Target, a C-GCAxxG-C-C family protein from Sphaerochaeta: MNTYSIISTMVHELYYGSDTNCARTMLFVLSKLLDQNIAPQTLQSAVALHGCGGHGDQCGLVEGAVMFIGIYYLERGWEEQDVVKLAYVFAEAYRNRFGSLLCRNLRPGGFSGDDPPHLCENLTNESIAFTHQFILDNSDK

Starting binder, a 65-residue minibinder: QKSPEDELIEALAKIVLRAHVRFYIKFMEKGKDPADDPEAREINKLFNEMERELDDIEEERKKQQ

Computed backbone of the complex, before any changes:
């Protein structure tokens, strides 16, 4: 299977089969794509990272991606200050690509309590593909 | 041009991946690592082997076309 087919297949199962939030979905799919082990407690810590419990201020996709960047690069010997700088660059690149880092600005049709959780499926697929490519572009350093 | 066989292989690969995802994430959401449970480790190994075999079949069919 190609990369986007892997992403979309996993995201669909996580959203419709397991009711997994966007941060956990980002972490889990990237762990599969990049062969990175994620400890169970890491996923537990992400349980409320879907718009900060529904508040809408922070996007769980961005939070999950930044958590993964921390795990991935520290385990590969990067210095902490360099990982922090990379996360800053990622957040800028993400905002430029998708328009915001805030859940209420990223959700299709705006932030509404009436929206079904899976309306973000397309955004999730694109966000994971973007984050995956970002990490690939920064793996040779 | 997709043959019926290529469509079947693709569908099987998606089913295996979906089953693997459901197995792994449900285990992890209970606060447990499948690698620390001998039975779950063997099930996870089987999923990885099925995924690899389907990838190998796909690759071999491309070489013959």
């Amino acid at each position: 299977m190609n990369t986007y087919s892997i992403i979309s297949t996993m995201v669909h199962e996580l959203y419709y089969g397991s009711d997994t939030n966007c941060a956990r979905t980002m972490l889990f799919v990237l762990s599969k794509l990049l062969d990175q082990n994620i400890a169970p407690q890491t996923l537990q810590s992400a349980v409320a990272l879907h718009g900060c419990g529904g508040h809408g201020d922070q996007c769980g996709l961005v939070e999950g991606a930044v958590m993964f960047i921390g795990i991935y690069y520290l385990e590969r010997g990067w210095e902490e200050q360099d990982v922090v700088k990379l996360a800053y660059v990622f957040a800028e690149a993400y905002r430029n690509r998708f328009g915001s880092l805030l859940c209420r600005n990223l959700r299709p049709g705006g932030f509404s309590g009436d929206d079904p959780p899976h309306l973000c499926e397309n955004l999730t697929n694109e966000s994971i593909a973007f984050t995956h490519q970002f990490i690939l572009d920064n793996s040779d350093k | 041009q997709k043959s019926p066989e290529d469509e079947l292989i693709e569908a099987l690969a998606k089913i295996v991946l979906r089953a693997h995802v459901r197995f792994y994430i449900k285990f992890m959401e209970k606060g447990k690592d499948p690698a620390d449970d001998p039975e779950a480790r063997e099930i996870n190994k089987l999923f990885n082997e099925m995924e690899r075999e389907l990838d190998d079949i796909e690759e071999e069919r491309k070489k013959q076309q």

The site spans target helix residues including T9, M10, E13, L14, F28, K32, P40 and L43, plus loop residues such as M1. The binder meets it mainly through helix 1. All structures and binding effects here are computed, not measured.

## Trial 1

Q: Binder R22 and E51 form salt bridges with target E13 and K32, respectively; binder N48 grazes that lysine. Does the R22V/N48A/E51D variant retain less affinity than the starting design?

A: Yes, it is predicted to retain less. V22 merely rests against target E13, and the other two lose contact. Losing both salt bridges may explain it.

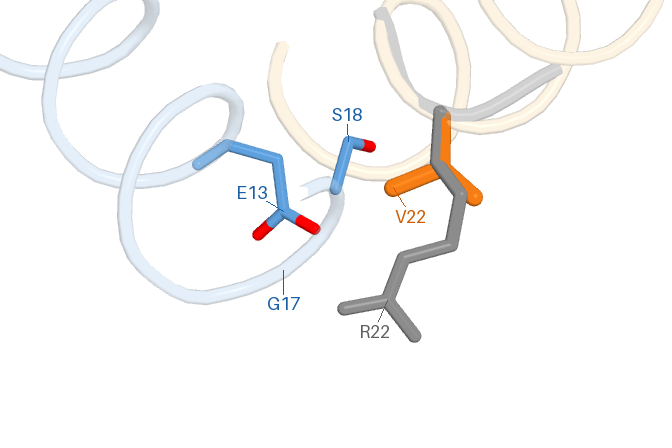
R22V near target E13, G17 and S18, with the old side chain gray, the new orange and target residues blue. These views use one predicted model apiece and draw its polar contacts as dashes; the discussion ignores those that don't recur across predictions.

## Trial 2

Q: Binder E58, on helix 2, hydrogen-bonds to the backbone of target M1. Does E58Q strengthen binding?

A: No, predicted binding stays about the same. Glutamine keeps the bond, so the charge seems unnecessary. The starting sequence remains the working design.

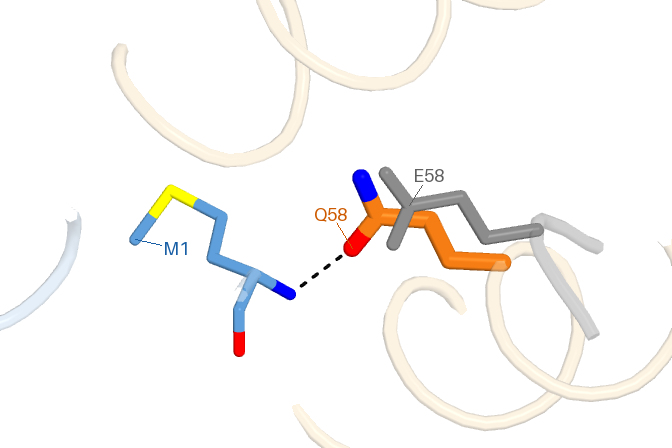
E58Q beside target M1.

## Trial 3

Q: Binder R22 pairs with target E13 and lies against target G17. True or false: R22H would cost some binding.

A: False; predicted binding improves, and H22 enters the working design. Histidine packs against target E13 and hydrogen-bonds to it, suggesting that a compact polar partner can replace the salt bridge.

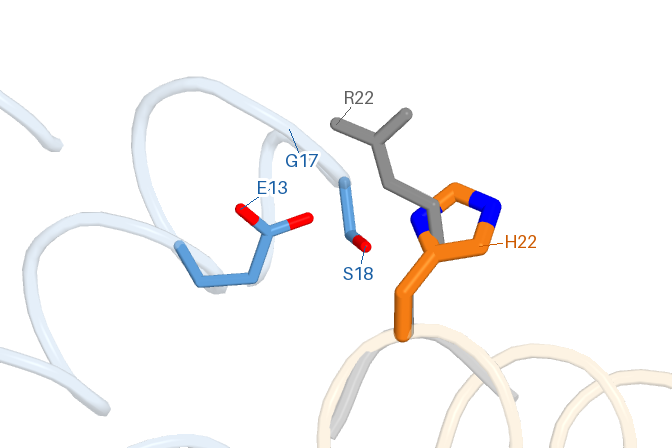
R22H near target E13, G17 and S18.

## Trial 4

Q: Binder M28, on helix 1, nestles against target A39, P40 and L43. Does binding survive M28L intact?

A: No, it weakens sharply in the prediction. Leucine only grazes target L43, and binder V21 and I25 lose target F28. The shorter, branched side chain probably fits this hydrophobic patch poorly.

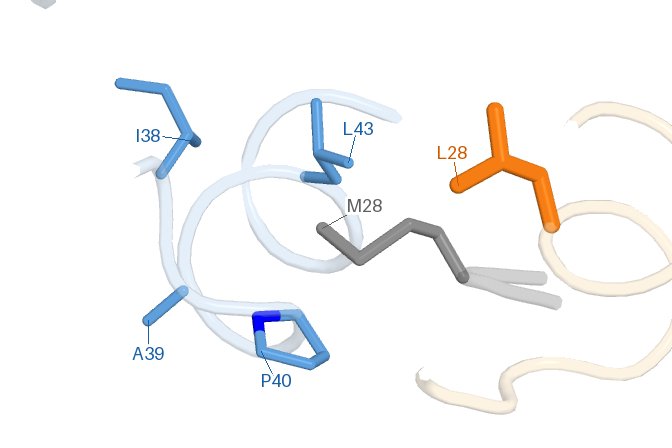
M28L near target I38, A39, P40 and L43.

## Trial 5

Q: Binder K30 has no lasting target contact. Would K30S bind better or worse than the working design?

A: Neither; predicted binding is about the same. Serine also stays clear of the target, and is not kept.

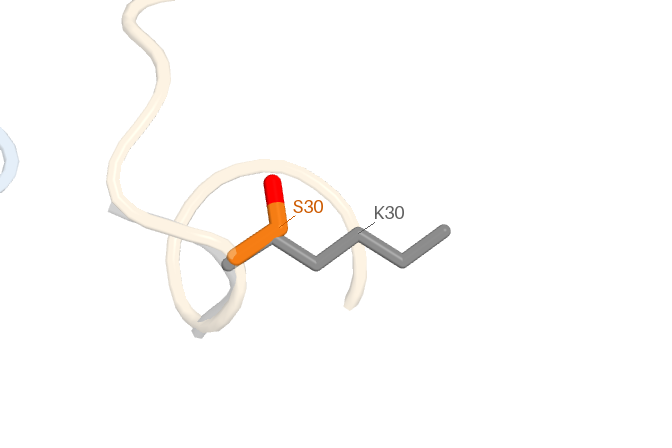
K30S, with no target residue close enough to draw.

## Trial 6

Q: Binder L17 touches target M1, I6, T9 and M10; binder R18 salt-bridges target E13; binder loop residue G31 brushes target P40 and Q44. Does L17V/R18K/G31F retain less affinity?

A: Yes, far less by prediction, and no reliable bound arrangement emerges. Valine could underfill leucine's space, or phenylalanine could strain the loop, but the causes cannot be separated.

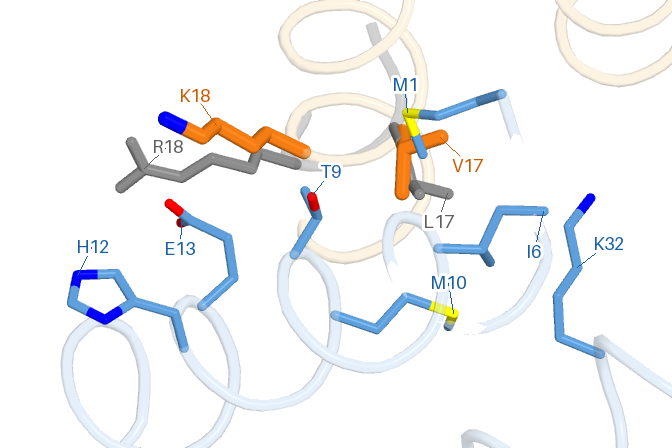
L17V and R18K near target M1, I6, T9, M10 and E13.

## Trial 7

Q: Binder K14 lies against target M1 and T9, which binder L17 also touches. Does K14M with L17I strengthen binding?

A: No, predicted binding gets much weaker. M14 keeps lysine's contacts, but I17 loses target M1 and I6, and binder E51's salt bridge disappears. Isoleucine's branching near the backbone may spoil the fit, though this substitution is not isolated.

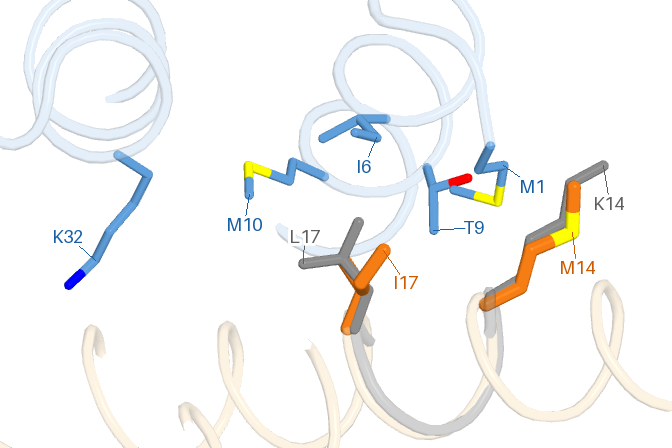
L17I and K14M near target M1, I6, T9 and M10.

## Trial 8

Q: Binder I25, on helix 1, packs against target L14 and F28; binder loop residue A35 makes no stable contact. True or false: I25M with A35M would cost some binding.

A: False; the model shows a gain, and both are carried forward. M25 also reaches target L43, while M35 stays off the target. Binder Y24 gains target K32 as binder E51 loses it. Methionine's reach at 25 plausibly helps, but neither substitution is tested alone.

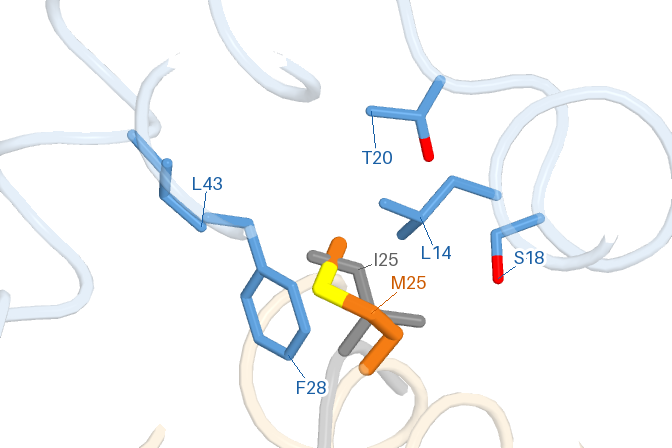
I25M near target L14, F28 and L43.

## Trial 9

Q: Binder R18 leans on target T9 and salt-bridges target E13. Does binding survive R18Y intact?

A: No, it is predicted to weaken. Tyrosine touches target T9, H12 and E13, but broader packing apparently cannot replace the charge pair.

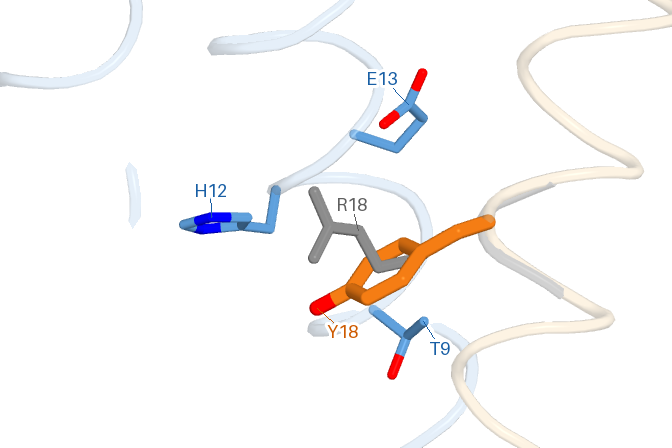
R18Y near target T9, H12 and E13.

## Trial 10

Q: Binder M28 now touches target I38, P40 and L43. With M25 present, would M28L bind better or worse?

A: Worse than the working design, by prediction. Leucine trades target I38 for target F28, and binder M25 loses target L43. Again, methionine's flexible length seems the better fit.

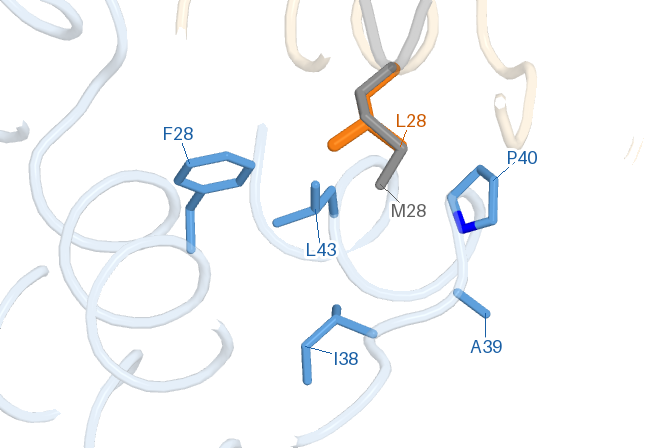
M28L near target F28, I38, P40 and L43.

## Trial 11

Q: Binder E10 makes no stable contact, binder Y24 packs against target F28 and K32, and binder E58 bonds to target M1's backbone. Does E10D/Y24Q/E58H retain less affinity?

A: Yes, predicted affinity falls steeply. Q24 still touches target F28 and hydrogen-bonds to target K32; D10 and H58 hold no contact. Losing the aromatic ring may contribute.

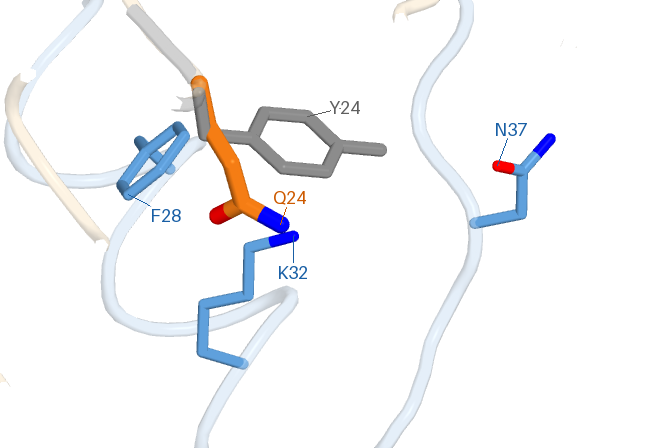
Y24Q near target F28, K32 and N37.

## Trial 12

Q: Binder Y24 covers target F28 and K32, and binder E29 hydrogen-bonds to target S18. Does Y24Q with E29H strengthen binding?

A: No, computed binding gets weaker. Q24 again bonds to target K32, while H29 only packs against target S18. Both Q24 variants lose binder M25's contact with target L43, hinting that tyrosine supports neighboring packing.

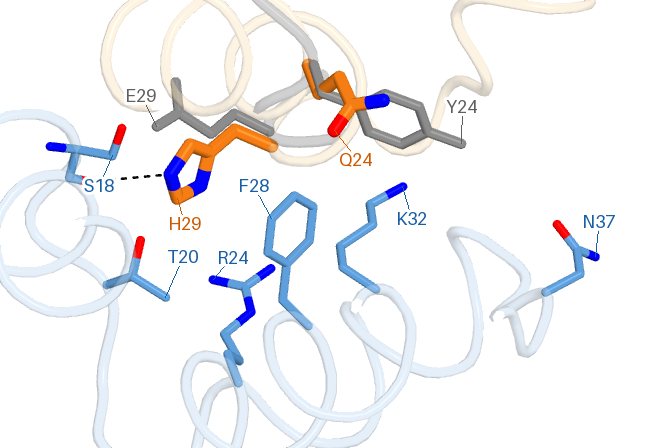
Y24Q and E29H near target S18, F28 and K32.

## Trial 13

Q: Binder V21, midway along the contact face of helix 1, sits among target M10, E13, L14 and F28. True or false: V21E would cost some binding.

A: True, much predicted binding is lost, with no dependable placement on the target. Glutamate would likely bury a charge among hydrophobic residues, beside the like-charged target E13.

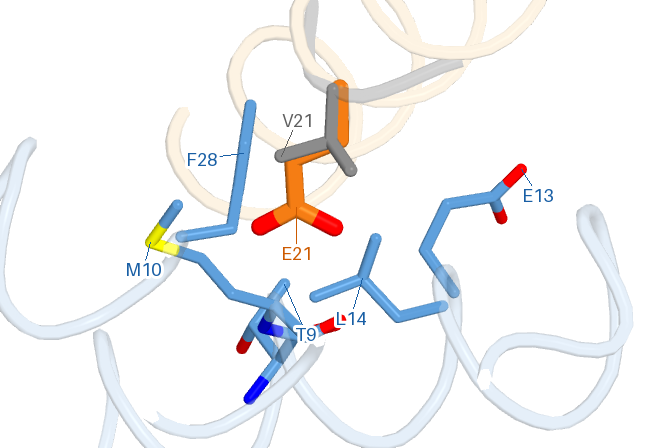
V21E, laid onto the earlier design's pose, near target M10, E13, L14 and F28.

## Trial 14

Q: Binder E10 stays off the target, binder L17 touches target M1, I6, T9 and M10, and binder E29 bonds to target S18. Does binding survive E10R/L17F/E29M intact?

A: No, the model shows a large loss. F17 keeps leucine's partners, M29 skims the surface and R10 holds no contact. Binder A13, K14 and V21 lose contacts, so the bulky ring may displace the helix, though the substitutions are not separated.

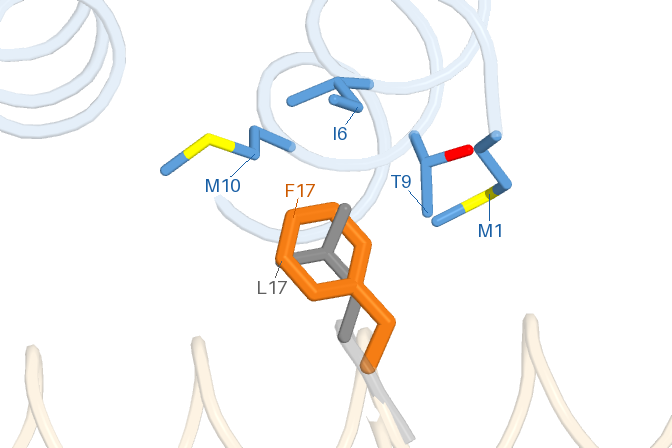
L17F near target M1, I6, T9 and M10.

## Trial 15

Q: Binder H22 and E29 hydrogen-bond to target E13 and S18, respectively; binder N48, on helix 2, now lacks stable contact. Would H22R/E29L/N48K bind better or worse?

A: Better, by prediction, and all three join the working design. R22 restores the salt bridge, L29 brushes target S18 and R24, and K48 brushes target D35. Histidine beat arginine earlier, so the reversal may not be the cause. Removing an acid near target R24 or adding a base near target D35 could help.

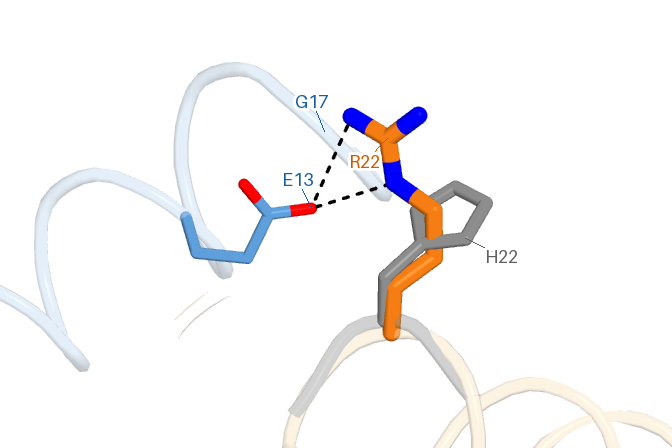
H22R near target E13 and G17.

## Trial 16

Q: Binder loop residue K32 grazes target P40, and binder D56 makes no stable contact. Does K32I/D56E retain less affinity?

A: No, predicted affinity is about the same, and neither is kept. The contacts are unchanged, suggesting that both positions are peripheral.

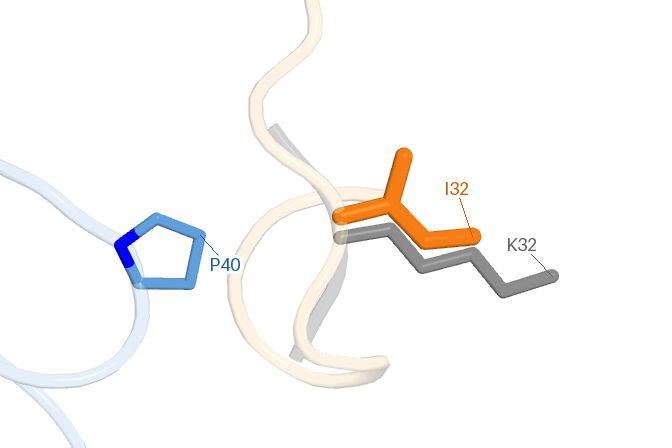
K32I beside target P40.

## Trial 17

Q: Binder E58 still bonds to the backbone of target M1. Does E58L strengthen binding?

A: No, modelled binding stays about level, and E58 remains. Leucine only grazes target M1, so the hydrogen bond itself appears dispensable.

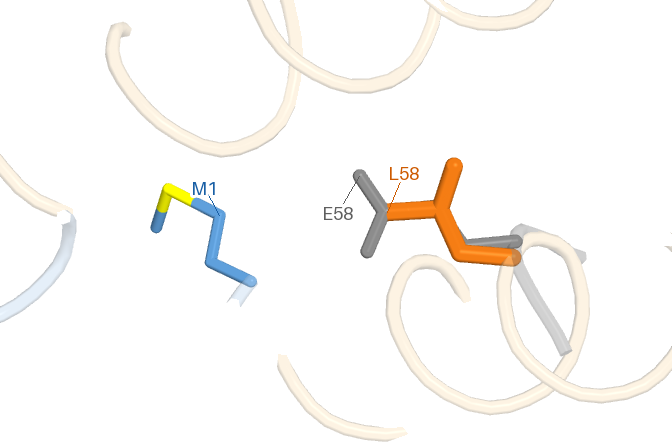
E58L beside target M1.

## Trial 18

Q: Binder A13 touches target M1, binder R18 salt-bridges target E13, and binder Y24 covers target F28 and K32. True or false: A13L/R18K/Y24K would cost some binding.

A: True, predicted binding drops. L13 touches target M1, but binder L17 loses it. K18 packs without a salt bridge, and K24 keeps only target F28. Any of these losses could contribute.

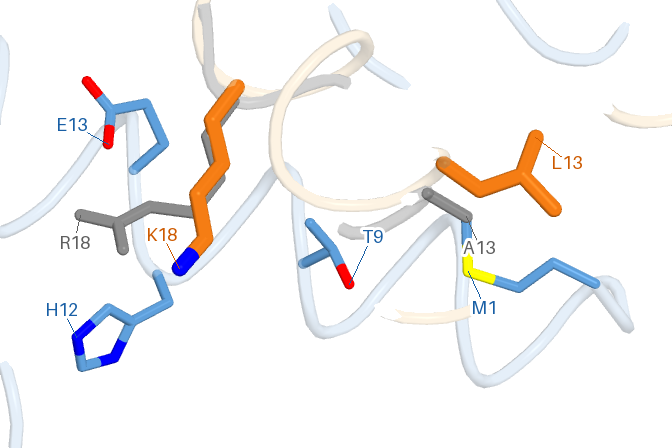
R18K and A13L near target M1, T9, H12 and E13.

## Trial 19

Q: Binder L29, at the end of helix 1, lightly touches target S18 and R24. Does binding survive L29F intact?

A: No, it weakens in the prediction. Phenylalanine packs against target S18, T20 and R24, so lost contact is not the explanation. This polar edge may suit a large ring poorly.

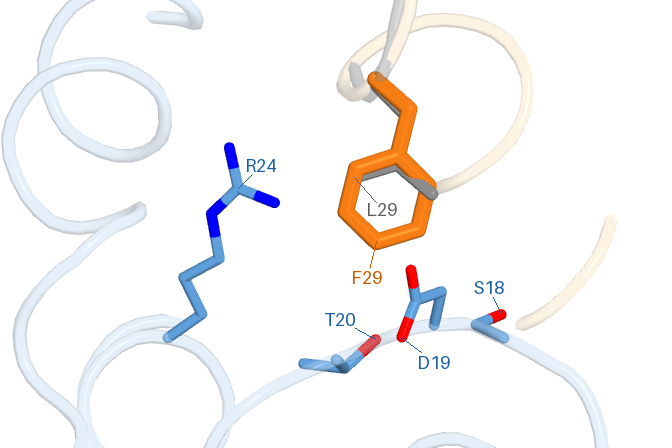
L29F near target S18, D19, T20 and R24.

## What the predictions favor

The best design comes from trial 15. It carries I25M, E29L, A35M and N48K, and is predicted to bind far better than the start.

Final binder: QKSPEDELIEALAKIVLRAHVRFYMKFMLKGKDPMDDPEAREINKLFKEMERELDDIEEERKKQQ

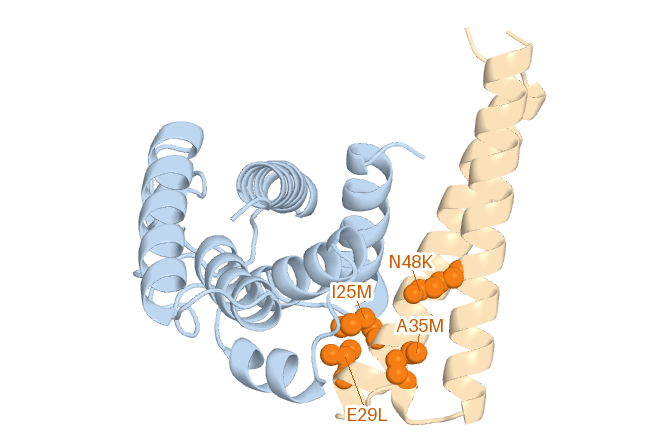
The final complex, with the target pale blue, the binder pale orange and side chains that differ from the start as orange spheres.

The predictions favor a closely fitted hydrophobic stripe on binder helix 1: L17 against target M1, I6, T9 and M10; V21 against target M10, L14 and F28; and flexible M25 and M28 reaching target L43. Binder Y24 adds a ring over target F28 and K32, although its replacements, like those of L17, come only in combinations.

Target E13 is best served by arginine at binder position 18 and a polar partner, arginine or histidine, at 22. Binder positions 30, 32, 56 and 58 tolerate some change. The predictions argue against an acid at 21, leucine at 28, tyrosine at 18, phenylalanine at 29 and, less certainly, reshaping L17. Shape and charge appear to matter more than extra contacts.